The surface of the target that the binder covers is a patch of neighboring strands flanked by a helix. The strands offer aromatic and greasy side chains interspersed with arginines and acids, and the helix carries several lysines. The target is small ribosomal subunit protein bS6 from an unclassified Marinitoga, and the binder is a nanobody. Everything said here about structure or binding is computed, not measured.

Target sequence: MKERIYEVMFIVSPELSEENRNNEVEKVKNWIEEKVGGEIQHWERWGMRKLAYRTHQGYTEGDYTWGIFKATPDKVNALDGLFRINSQNTFRWQVFRREDLEKAEKIKQKKVEENKEVVVEEPVNSEE

Starting binder sequence: QVQLQESGGGSVQAGGSLKLSCAASGRAFRFYDIGWFRQAPGQDREFVATIDTGGSTYYADSVKGRFTISRDNAKNTGYLQMNSLKPEDTAVYYCAAIPPSRASFPPPTYYWGQGTQVTVSS

Backbone model:
Amino acid sequence: MKERIYEVMFIVSPELSEENRNNEVEKVKNWIEEKVGGEIQHWERWGMRKLAYRTHQGYTEGDYTWGIFKATPDKVNALDGLFRINSQNTFRWQVFRREDLEKAEKIKQKKVEENKEVVVEEPVNSEE
Amino acid sequence: QVQLQESGGGSVQAGGSLKLSCAASGRAFRFYDIGWFRQAPGQDREFVATIDTGGSTYYADSVKGRFTISRDNAKNTGYLQMNSLKPEDTAVYYCAAIPPSRASFPPPTYYWGQGTQVTVSS
Repeated sequence: MKERIYEVMFIVSPELSEENRNNEVEKVKNWIEEKVGGEIQHWERWGMRKLAYRTHQGYTEGDYTWGIFKATPDKVNALDGLFRINSQNTFRWQVFRREDLEKAEKIKQKKVEENKEVVVEEPVNSEE
Repeated sequence: QVQLQESGGGSVQAGGSLKLSCAASGRAFRFYDIGWFRQAPGQDREFVATIDTGGSTYYADSVKGRFTISRDNAKNTGYLQMNSLKPEDTAVYYCAAIPPSRASFPPPTYYWGQGTQVTVSS
């Protein structure tokens, strides 16, 4: 089954200490790597940010993390269950496919092939 | 998490050309939309151009046809080719990295460079 590119965005509870929030972020990263068998392409802490709305728990802020990873579709479905079990600590999340990033990789590969062809044809005139 | 440094600014006569560069430090340039904005003295920062992760470009009407945005993900660098420059193009030009998250949460803060001065003499 072909690998696809996915985005994950999640928000860690502001009730946790900075150290415990860091541990929660690492836990999610480990889920992706070990449970999903995914390969992290990008991982970025956005940090504590205001929410657009107040949650049921009364939160007005949360600790955001954004990631991009490659995985096979049949294994990615497990992430939702892991987040649901851990929803007290990571109270909001979304995971979805990024076809635009997959397309960008195809364009990059096509340009590499064209550059190889052009370099062969280019008169190596290496004007300098 | 990403840091940006603009270069390529300077002084030029009206009708001239400049090419700005936006070098990103870090590992993740290809995952951001890249934008150029400018700010003239006493005015708000205004949009100039963006290029998304897929290569699609968007321009402010005031620069359309004269400016060309591009990116080279292998070099972690964005570019703004500015042709047919006018005195009204005089401003500090800022590069921005824009996380293109599709989540329904609030959008993230843009990451900004320090800016590079462009001055166009009549």

In the starting model, CDR3 does most of the work. The binder's Arg102 forms a salt bridge with the target's Asp100, Phe105 sits among Met9, Ile11, Tyr64, Arg92, Trp93 and Gln94, and Tyr111 reaches Glu44. From CDR1, Phe31 and Tyr32 cover His42 and its neighbors, while CDR2 adds Thr53 against Leu101. This binder is the first parent sequence; a variant replaces it only when predicted to be better.

Relative to the parent sequence, P100E in CDR3 is predicted to disfavor complex formation with the target. The parent sequence stays. Its Pro100 lies against the target's Trp66 and makes a backbone hydrogen bond to Arg98. The model finds no dependable placement for Glu100, so its new contacts can't be read. A likely reason for the loss is that a charged side chain suits the aromatic face of Trp66 less well than proline does.

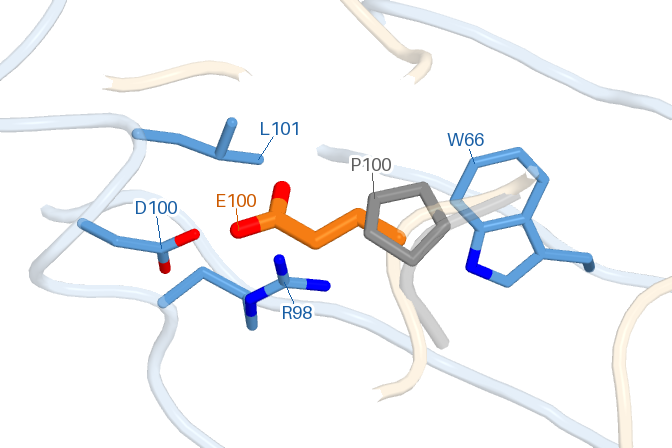
Close-up of P100E, laid onto the earlier pose, with the old side chain in gray, the new one in orange and the target's Trp66, Arg98, Asp100 and Leu101 in blue. In every panel, a dashed line is a polar contact in that particular model; a bond that most other predictions lack is treated as absent in the text.

So, the T53R + S104T + Y111S variant versus the parent sequence: the variant is predicted to bind weaker, and none of its mutations is kept. In the parent, Thr53 of CDR2 touches the target's Leu101. In CDR3, Ser104 hydrogen-bonds to Gln94 through both backbone and side chain, and Tyr111 packs against Glu44 and hydrogen-bonds to it. None of the replacements is placed reliably. Arg53 would bring charge to a greasy neighbor, and Ser111 would give up an aromatic ring, but the trio can't say which change matters.

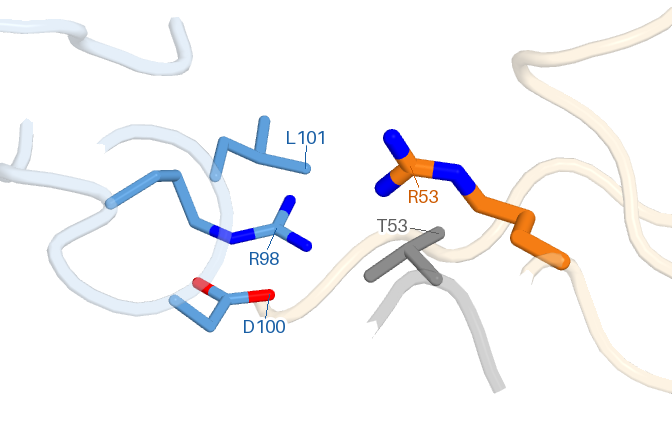
Close-up of T53R, with the target's Arg98, Asp100 and Leu101.

The interface with the target after Y111S alone is predicted to be less stable, so the parent sequence keeps Tyr111. This CDR3 tyrosine both packs against the target's Glu44 and hydrogen-bonds to it, and Ser111 has no dependable modelled position. Serine still has a hydroxyl but lacks the ring and the reach, which plausibly accounts for the drop. The mutation is therefore unfavorable by itself, although the shares of T53R and S104T in the previous variant remain unknown.

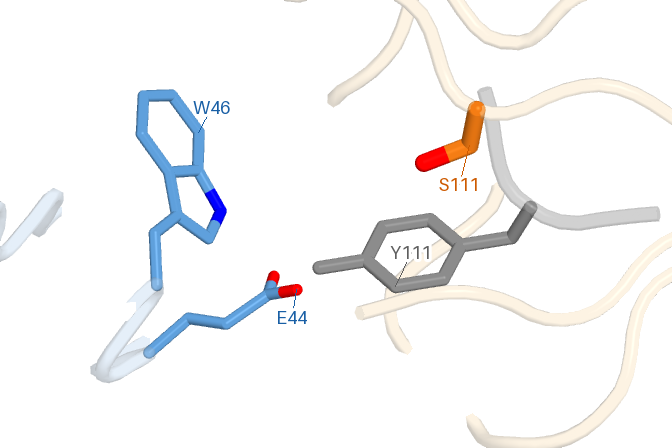
Close-up of Y111S, with the target's Glu44 and Trp46.

The S101P + R102E + S104V variant's affinity for the target is estimated to be lower than that of the parent sequence, which carries on unchanged. All three positions are in CDR3. Ser101 hydrogen-bonds to the target's Glu7; Arg102 packs on Phe96, Arg98 and Asp100, pairs its charge with Asp100 and makes a backbone hydrogen bond to Glu7; Ser104 bonds to Gln94. The new side chains can't be placed with confidence. R102E probably hurts, since it sets a negative charge near Asp100 where a positive one had been, but the other two mutations may contribute.

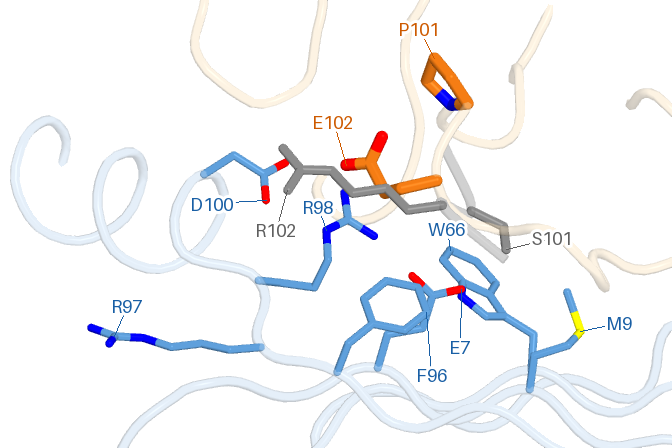
Close-up of S101P and R102E, laid onto the earlier pose, with the target's Glu7, Met9, Trp66, Phe96, Arg97, Arg98 and Asp100.

With F31D + P100Y + R102I + T109W, the binder is predicted to rank below the parent sequence, and all four mutations are dropped. In CDR1, Phe31 rests on the target's Gln41, His42 and Ile68. In CDR3, Pro100 covers Trp66, Arg102 pairs with Asp100, and Thr109 hydrogen-bonds to Arg49. The model gives no trustworthy position for any replacement. Ile102 can't form a salt bridge and Asp31 brings charge in place of a greasy ring; either could plausibly cost binding, and the variant doesn't separate them.

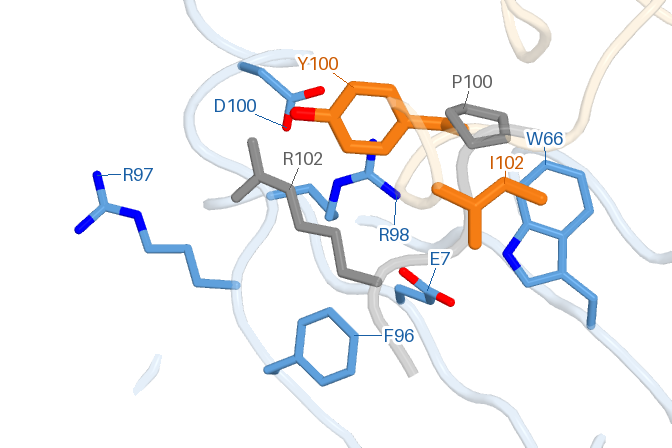
Close-up of P100Y and R102I, laid onto the earlier pose, with the target's Glu7, Trp66, Phe96, Arg97, Arg98 and Asp100.

Relative to the parent sequence, T53V in CDR2 is predicted to favor complex formation with the target. Val53 becomes part of the parent sequence. Both the old threonine and the new valine pack against the target's Leu101, so the list of contacts hardly changes. The likely gain is in polarity: valine is about the size of threonine but has no hydroxyl to place beside a greasy leucine.

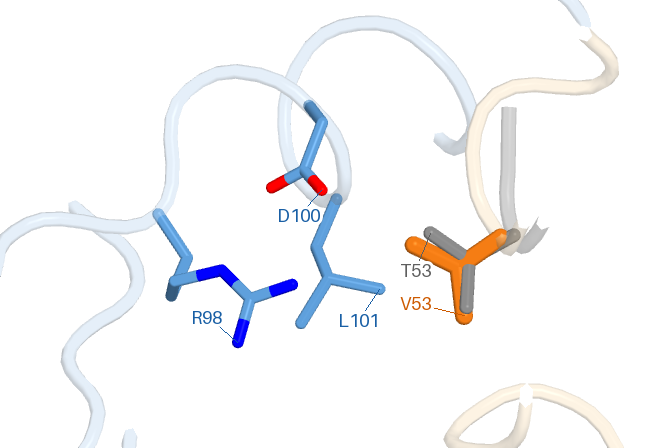
Close-up of T53V, with the target's Arg98, Asp100 and Leu101.

So, the T109I variant versus the parent sequence: the variant is predicted to bind tighter, and Ile109 is carried forward. Thr109, in CDR3, hydrogen-bonds to the target's Arg49. Ile109 gives up that bond and instead packs on both Trp46 and Arg49. Nearby, Pro107 gains contact with Trp46 while Pro106 loses Trp46 and Tyr64. Greasy contact with the tryptophan plausibly repays the lost hydrogen bond.

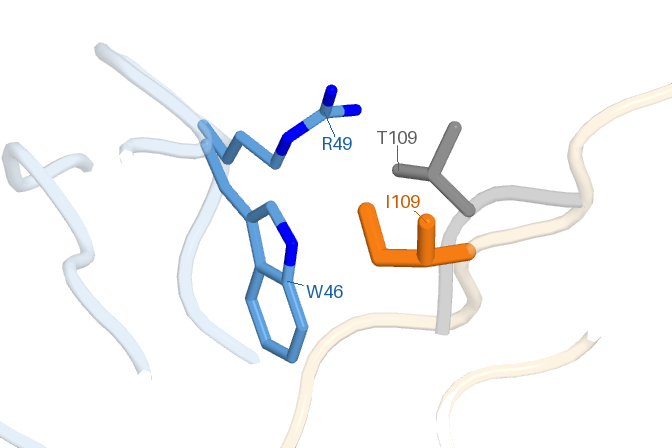
Close-up of T109I, with the target's Trp46 and Arg49.

The interface with the target after R30I + G54A + P106A is predicted to be far more stable, and all three mutations enter the parent sequence. In CDR1, Arg30 sits close to the target's Lys108, positive beside positive; Ile30 packs on that lysine instead. In CDR2, residue 54 has only a faint contact with Ala104 before and after, and in CDR3 residue 106 keeps its contact with Met9. The binder's Arg27 also gains packing on His42 and a hydrogen bond to the backbone of Trp43. Relief of the charge clash is a plausible contributor, but the three mutations are never separated.

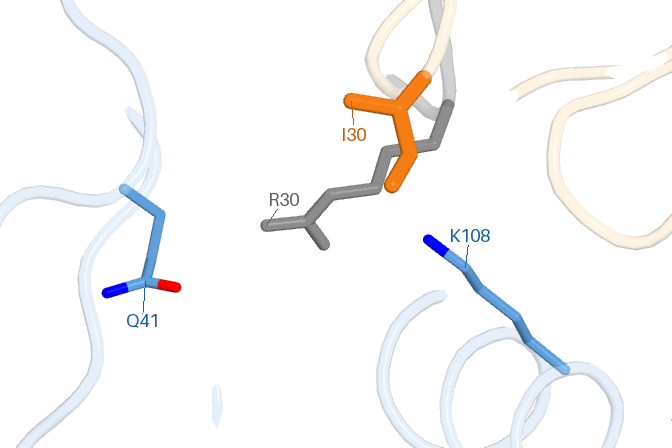
Close-up of R30I, with the target's Gln41 and Lys108.

The Y111S variant's affinity for the target, tested again in this new background, is estimated to be much lower than that of the parent sequence. Tyr111 stays. Its packing and hydrogen bond to the target's Glu44 disappear, and Ser111 makes no lasting contact in their place. Phe105 regains contact with Tyr64, which evidently doesn't compensate in the prediction. The loss again fits the need for a large side chain with both a ring and a hydroxyl.

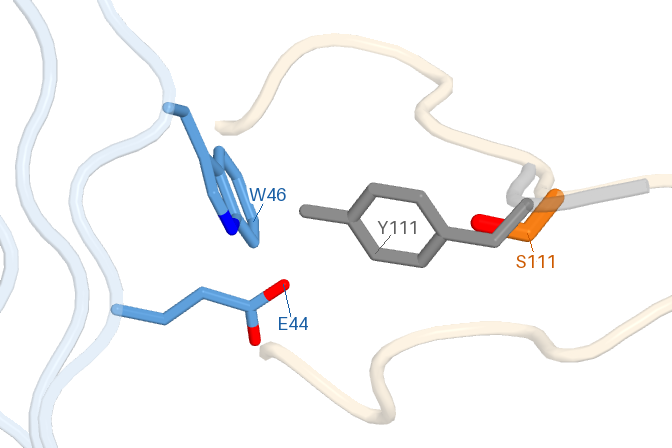
Close-up of Y111S in the newer background, with the target's Glu44 and Trp46.

With I30M + Y32I + A103V + F105Y, the binder is predicted to rank far below the parent sequence, which is retained. The whole pose shifts. In CDR1, Met30 leaves the target's Lys108 for a faint contact with Leu101, and Ile32 swaps His42 and Glu44 for Trp66. In CDR3, Val103 loses Met9 but keeps Phe96, while Tyr105 keeps only Gln94 of the five residues that Phe105 touches. Losing the polar tyrosine at 32 and adding a hydroxyl at 105 are both plausible costs, though no single mutation can be blamed.

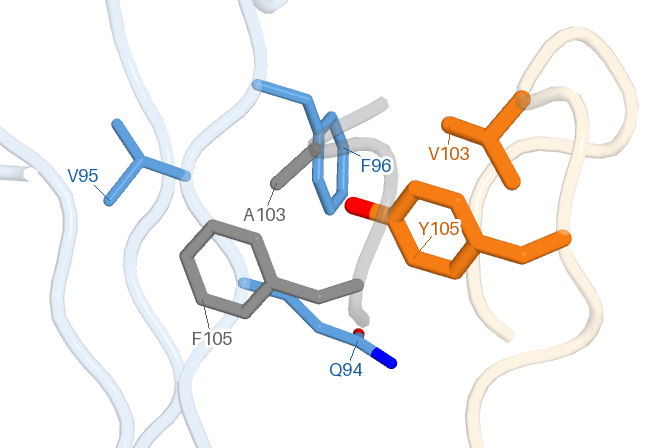
Close-up of A103V and F105Y, with the old binder laid onto the new pose and the target's Gln94, Val95 and Phe96.

Relative to the parent sequence, A54P in CDR2 is predicted to leave complex formation with the target unaffected, so Ala54 remains. Pro54 turns a faint contact with the target's Ala104 into fuller packing, and Pro107 gains contact with Arg49. These additions don't register as a better prediction. Position 54 probably lies where a small change in bulk matters little.

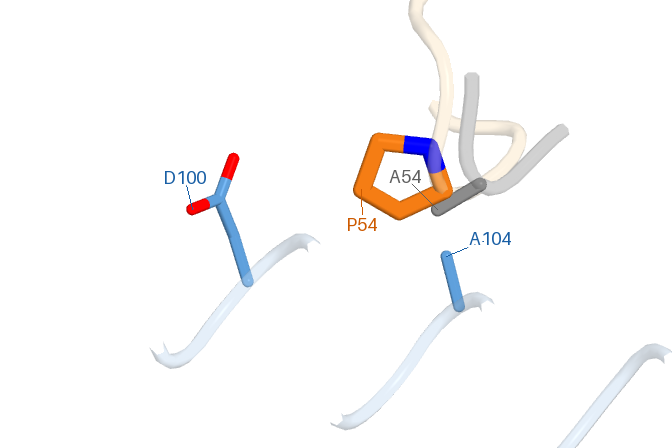
Close-up of A54P, with the target's Asp100 and Ala104.

So, the A103W variant versus the parent sequence: the variant is predicted to bind much weaker, and Ala103 is kept. This is surprising from residue 103 alone. Alanine touches the target's Met9 and Phe96, whereas Trp103 adds Ile11, Arg92 and Gln94, with a hydrogen bond to Gln94. Its CDR3 neighbors lose ground, however: Ser101 leaves Trp66, Arg102 no longer packs on Asp100, and Ser104 loses its backbone hydrogen bond to Gln94. The likeliest reading is that the large ring crowds a place suited to a small side chain.

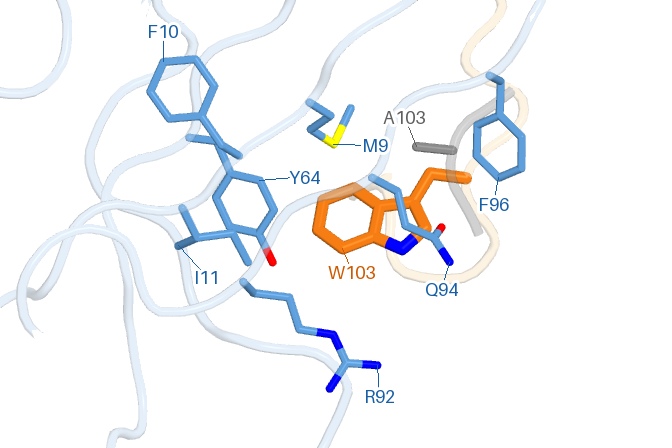
Close-up of A103W, with the target's Met9, Phe10, Ile11, Tyr64, Arg92, Gln94 and Phe96.

The interface with the target after D52S + S56G + S101T is predicted to be about as stable as before, and the parent sequence is unchanged. Residues 52 and 56, in CDR2, have no steady contact with the target in either version. In CDR3, Thr101 keeps the hydrogen bond to Glu7 but trades packing on Trp66 for Met9 and Trp46. Threonine retains serine's hydroxyl, which fits the small net effect, while Tyr32 loses packing on His42 and Phe105 gains Tyr64.

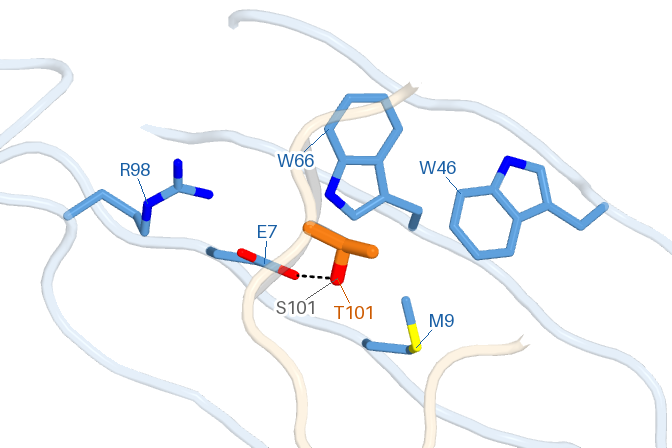
Close-up of S101T, with the target's Glu7, Met9, Trp46, Trp66 and Arg98.

The F31Y + P99F + R102L variant's affinity for the target is estimated to be much lower than that of the parent sequence, so none of the three is adopted. In CDR1, Tyr31 gives up Gln41 but touches Trp66, Ile68 and Leu101. In CDR3, Phe99 adds Met9 to its contacts with Trp46 and Trp66. Leu102, by contrast, keeps only Phe96, losing the salt bridge with Asp100 and the backbone hydrogen bond to Glu7. The missing positive charge is a plausible main cost, but the mutations come as a group, and Arg27 also loses its contacts.

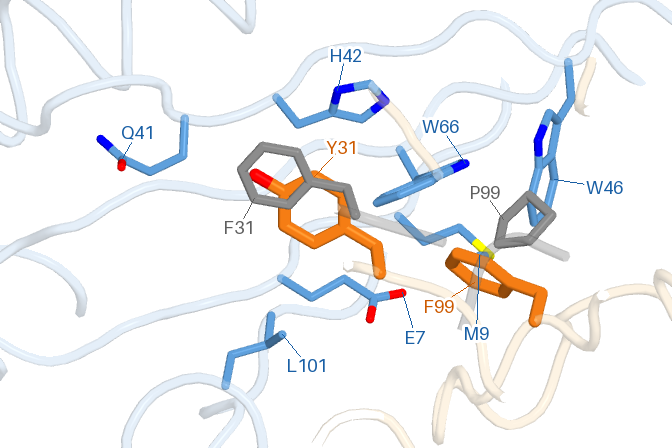
Close-up of F31Y and P99F, with the target's Glu7, Met9, Gln41, His42, Trp46, Trp66 and Leu101.

With F29L + D33N + S101T + S104P, the binder is predicted to rank above the parent sequence, and all four mutations are carried forward. Residues 29 and 33, in CDR1, have no steady target contact before or after. Thr101 again keeps Glu7 and packs on Met9 and Trp46. Pro104 loses both of serine's hydrogen bonds to Gln94, retaining only faint contact there and with Phe96. Elsewhere Ile30 gains Ala104, and Tyr32 gains a hydrogen bond to His42 and packing on Trp66. These gains may offset the losses, but the contacts don't show which mutation is responsible.

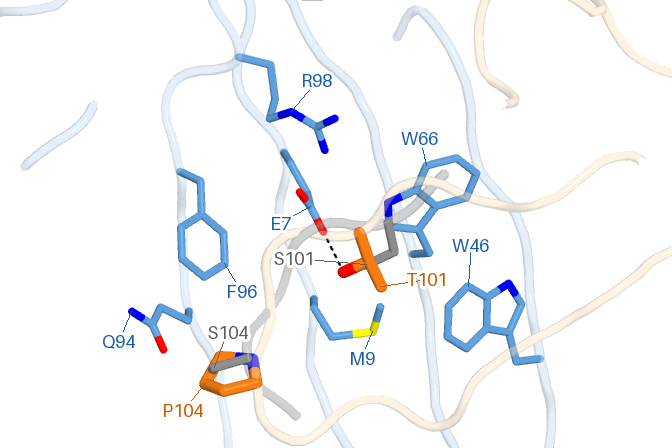
Close-up of S101T and S104P, with the target's Glu7, Met9, Trp46, Trp66, Gln94, Phe96 and Arg98.

Relative to the parent sequence, I109W in CDR3 is predicted to disfavor complex formation with the target, and Ile109 stays. Trp109 still packs on Trp46 and Arg49, so its own contacts don't explain the result. The visible losses are elsewhere: Ile30 leaves Ala104 and Lys108, and the framework residue Asn73 leaves Lys108. The extra size of tryptophan may disturb the fit, but that is only an inference.

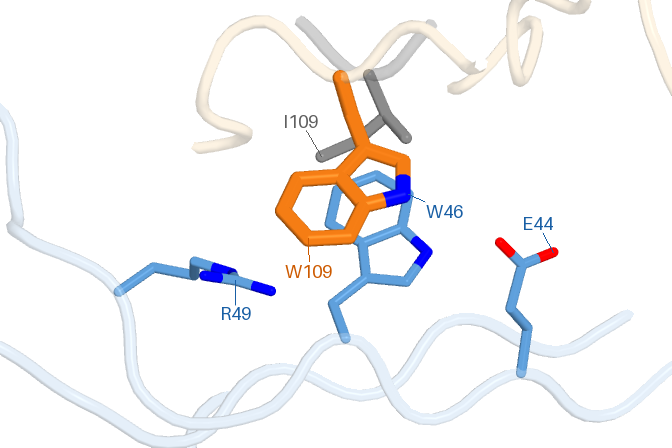
Close-up of I109W, with the target's Glu44, Trp46 and Arg49.

So, the F31Y + P100F + I109H variant versus the parent sequence: the variant is predicted to bind weaker, and the parent is kept. Tyr31 holds all of phenylalanine's contacts and adds Leu101. Phe100 keeps the backbone hydrogen bond to Arg98 but loses packing on Trp66, and His109 exchanges packing on Arg49 for a hydrogen bond to it. Tyr32 also loses its hydrogen bond to His42. Replacing greasy Ile109 with a more polar ring is one plausible cost among three.

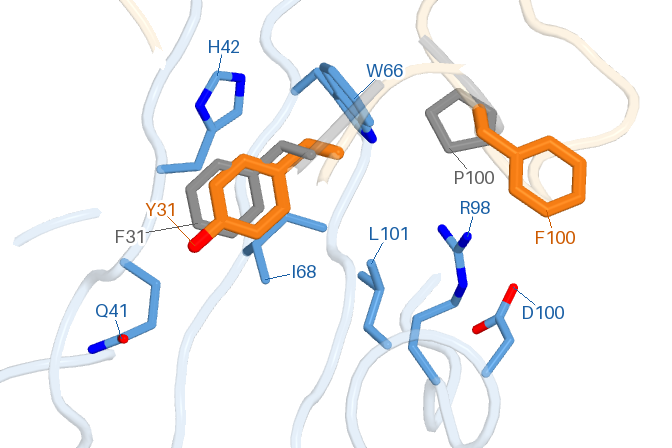
Close-up of F31Y and P100F, with the target's Gln41, His42, Trp66, Ile68, Arg98, Asp100 and Leu101.

The best design is therefore the parent sequence that contains F29L, R30I, D33N, T53V, G54A, S101T, S104P, P106A and T109I. It is predicted to bind far better than the starting binder, with a confidently modelled interface.

Final binder sequence: QVQLQESGGGSVQAGGSLKLSCAASGRALIFYNIGWFRQAPGQDREFVATIDVAGSTYYADSVKGRFTISRDNAKNTGYLQMNSLKPEDTAVYYCAAIPPTRAPFAPPIYYWGQGTQVTVSS

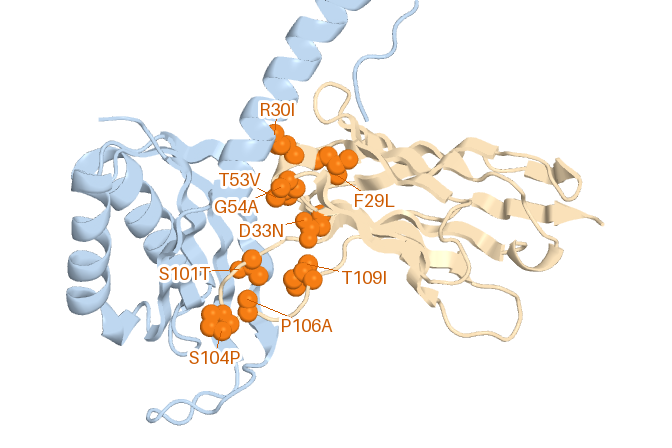
The whole final complex, with the target in pale blue, the binder in pale orange and the side chains that differ from the start as orange spheres.

Overall, the predictions favor a binder that meets this target with a few well-chosen anchors. Position 111 wants tyrosine against Glu44; serine alone fails there in two backgrounds. Position 109 wants a mid-sized greasy side chain by Trp46 and Arg49: isoleucine improves on threonine, and tryptophan is worse than isoleucine. Valine at 53 suits Leu101, and alanine at 103 leaves room that tryptophan appears to overfill.

Proline at 100 is favored beside Trp66; glutamate alone is worse, while tyrosine and phenylalanine are tried only within losing groups. Arginine at 102 looks valuable for its pairing with Asp100, since every variant without it does worse, though always with other mutations present. Phenylalanine at 31 is likewise kept, but its replacements are never tested alone.

Near Lys108, a greasy residue at 30 seems preferable to another positive charge, with credit shared among three mutations. Positions 54 and 101 look tolerant of small changes, and the hydrogen bonds of Ser104 appear dispensable in the right company. What to avoid is an acid against Trp66, a positive charge facing the helix's lysines, and bulk in places that already fit. More contacts alone don't guarantee a better prediction.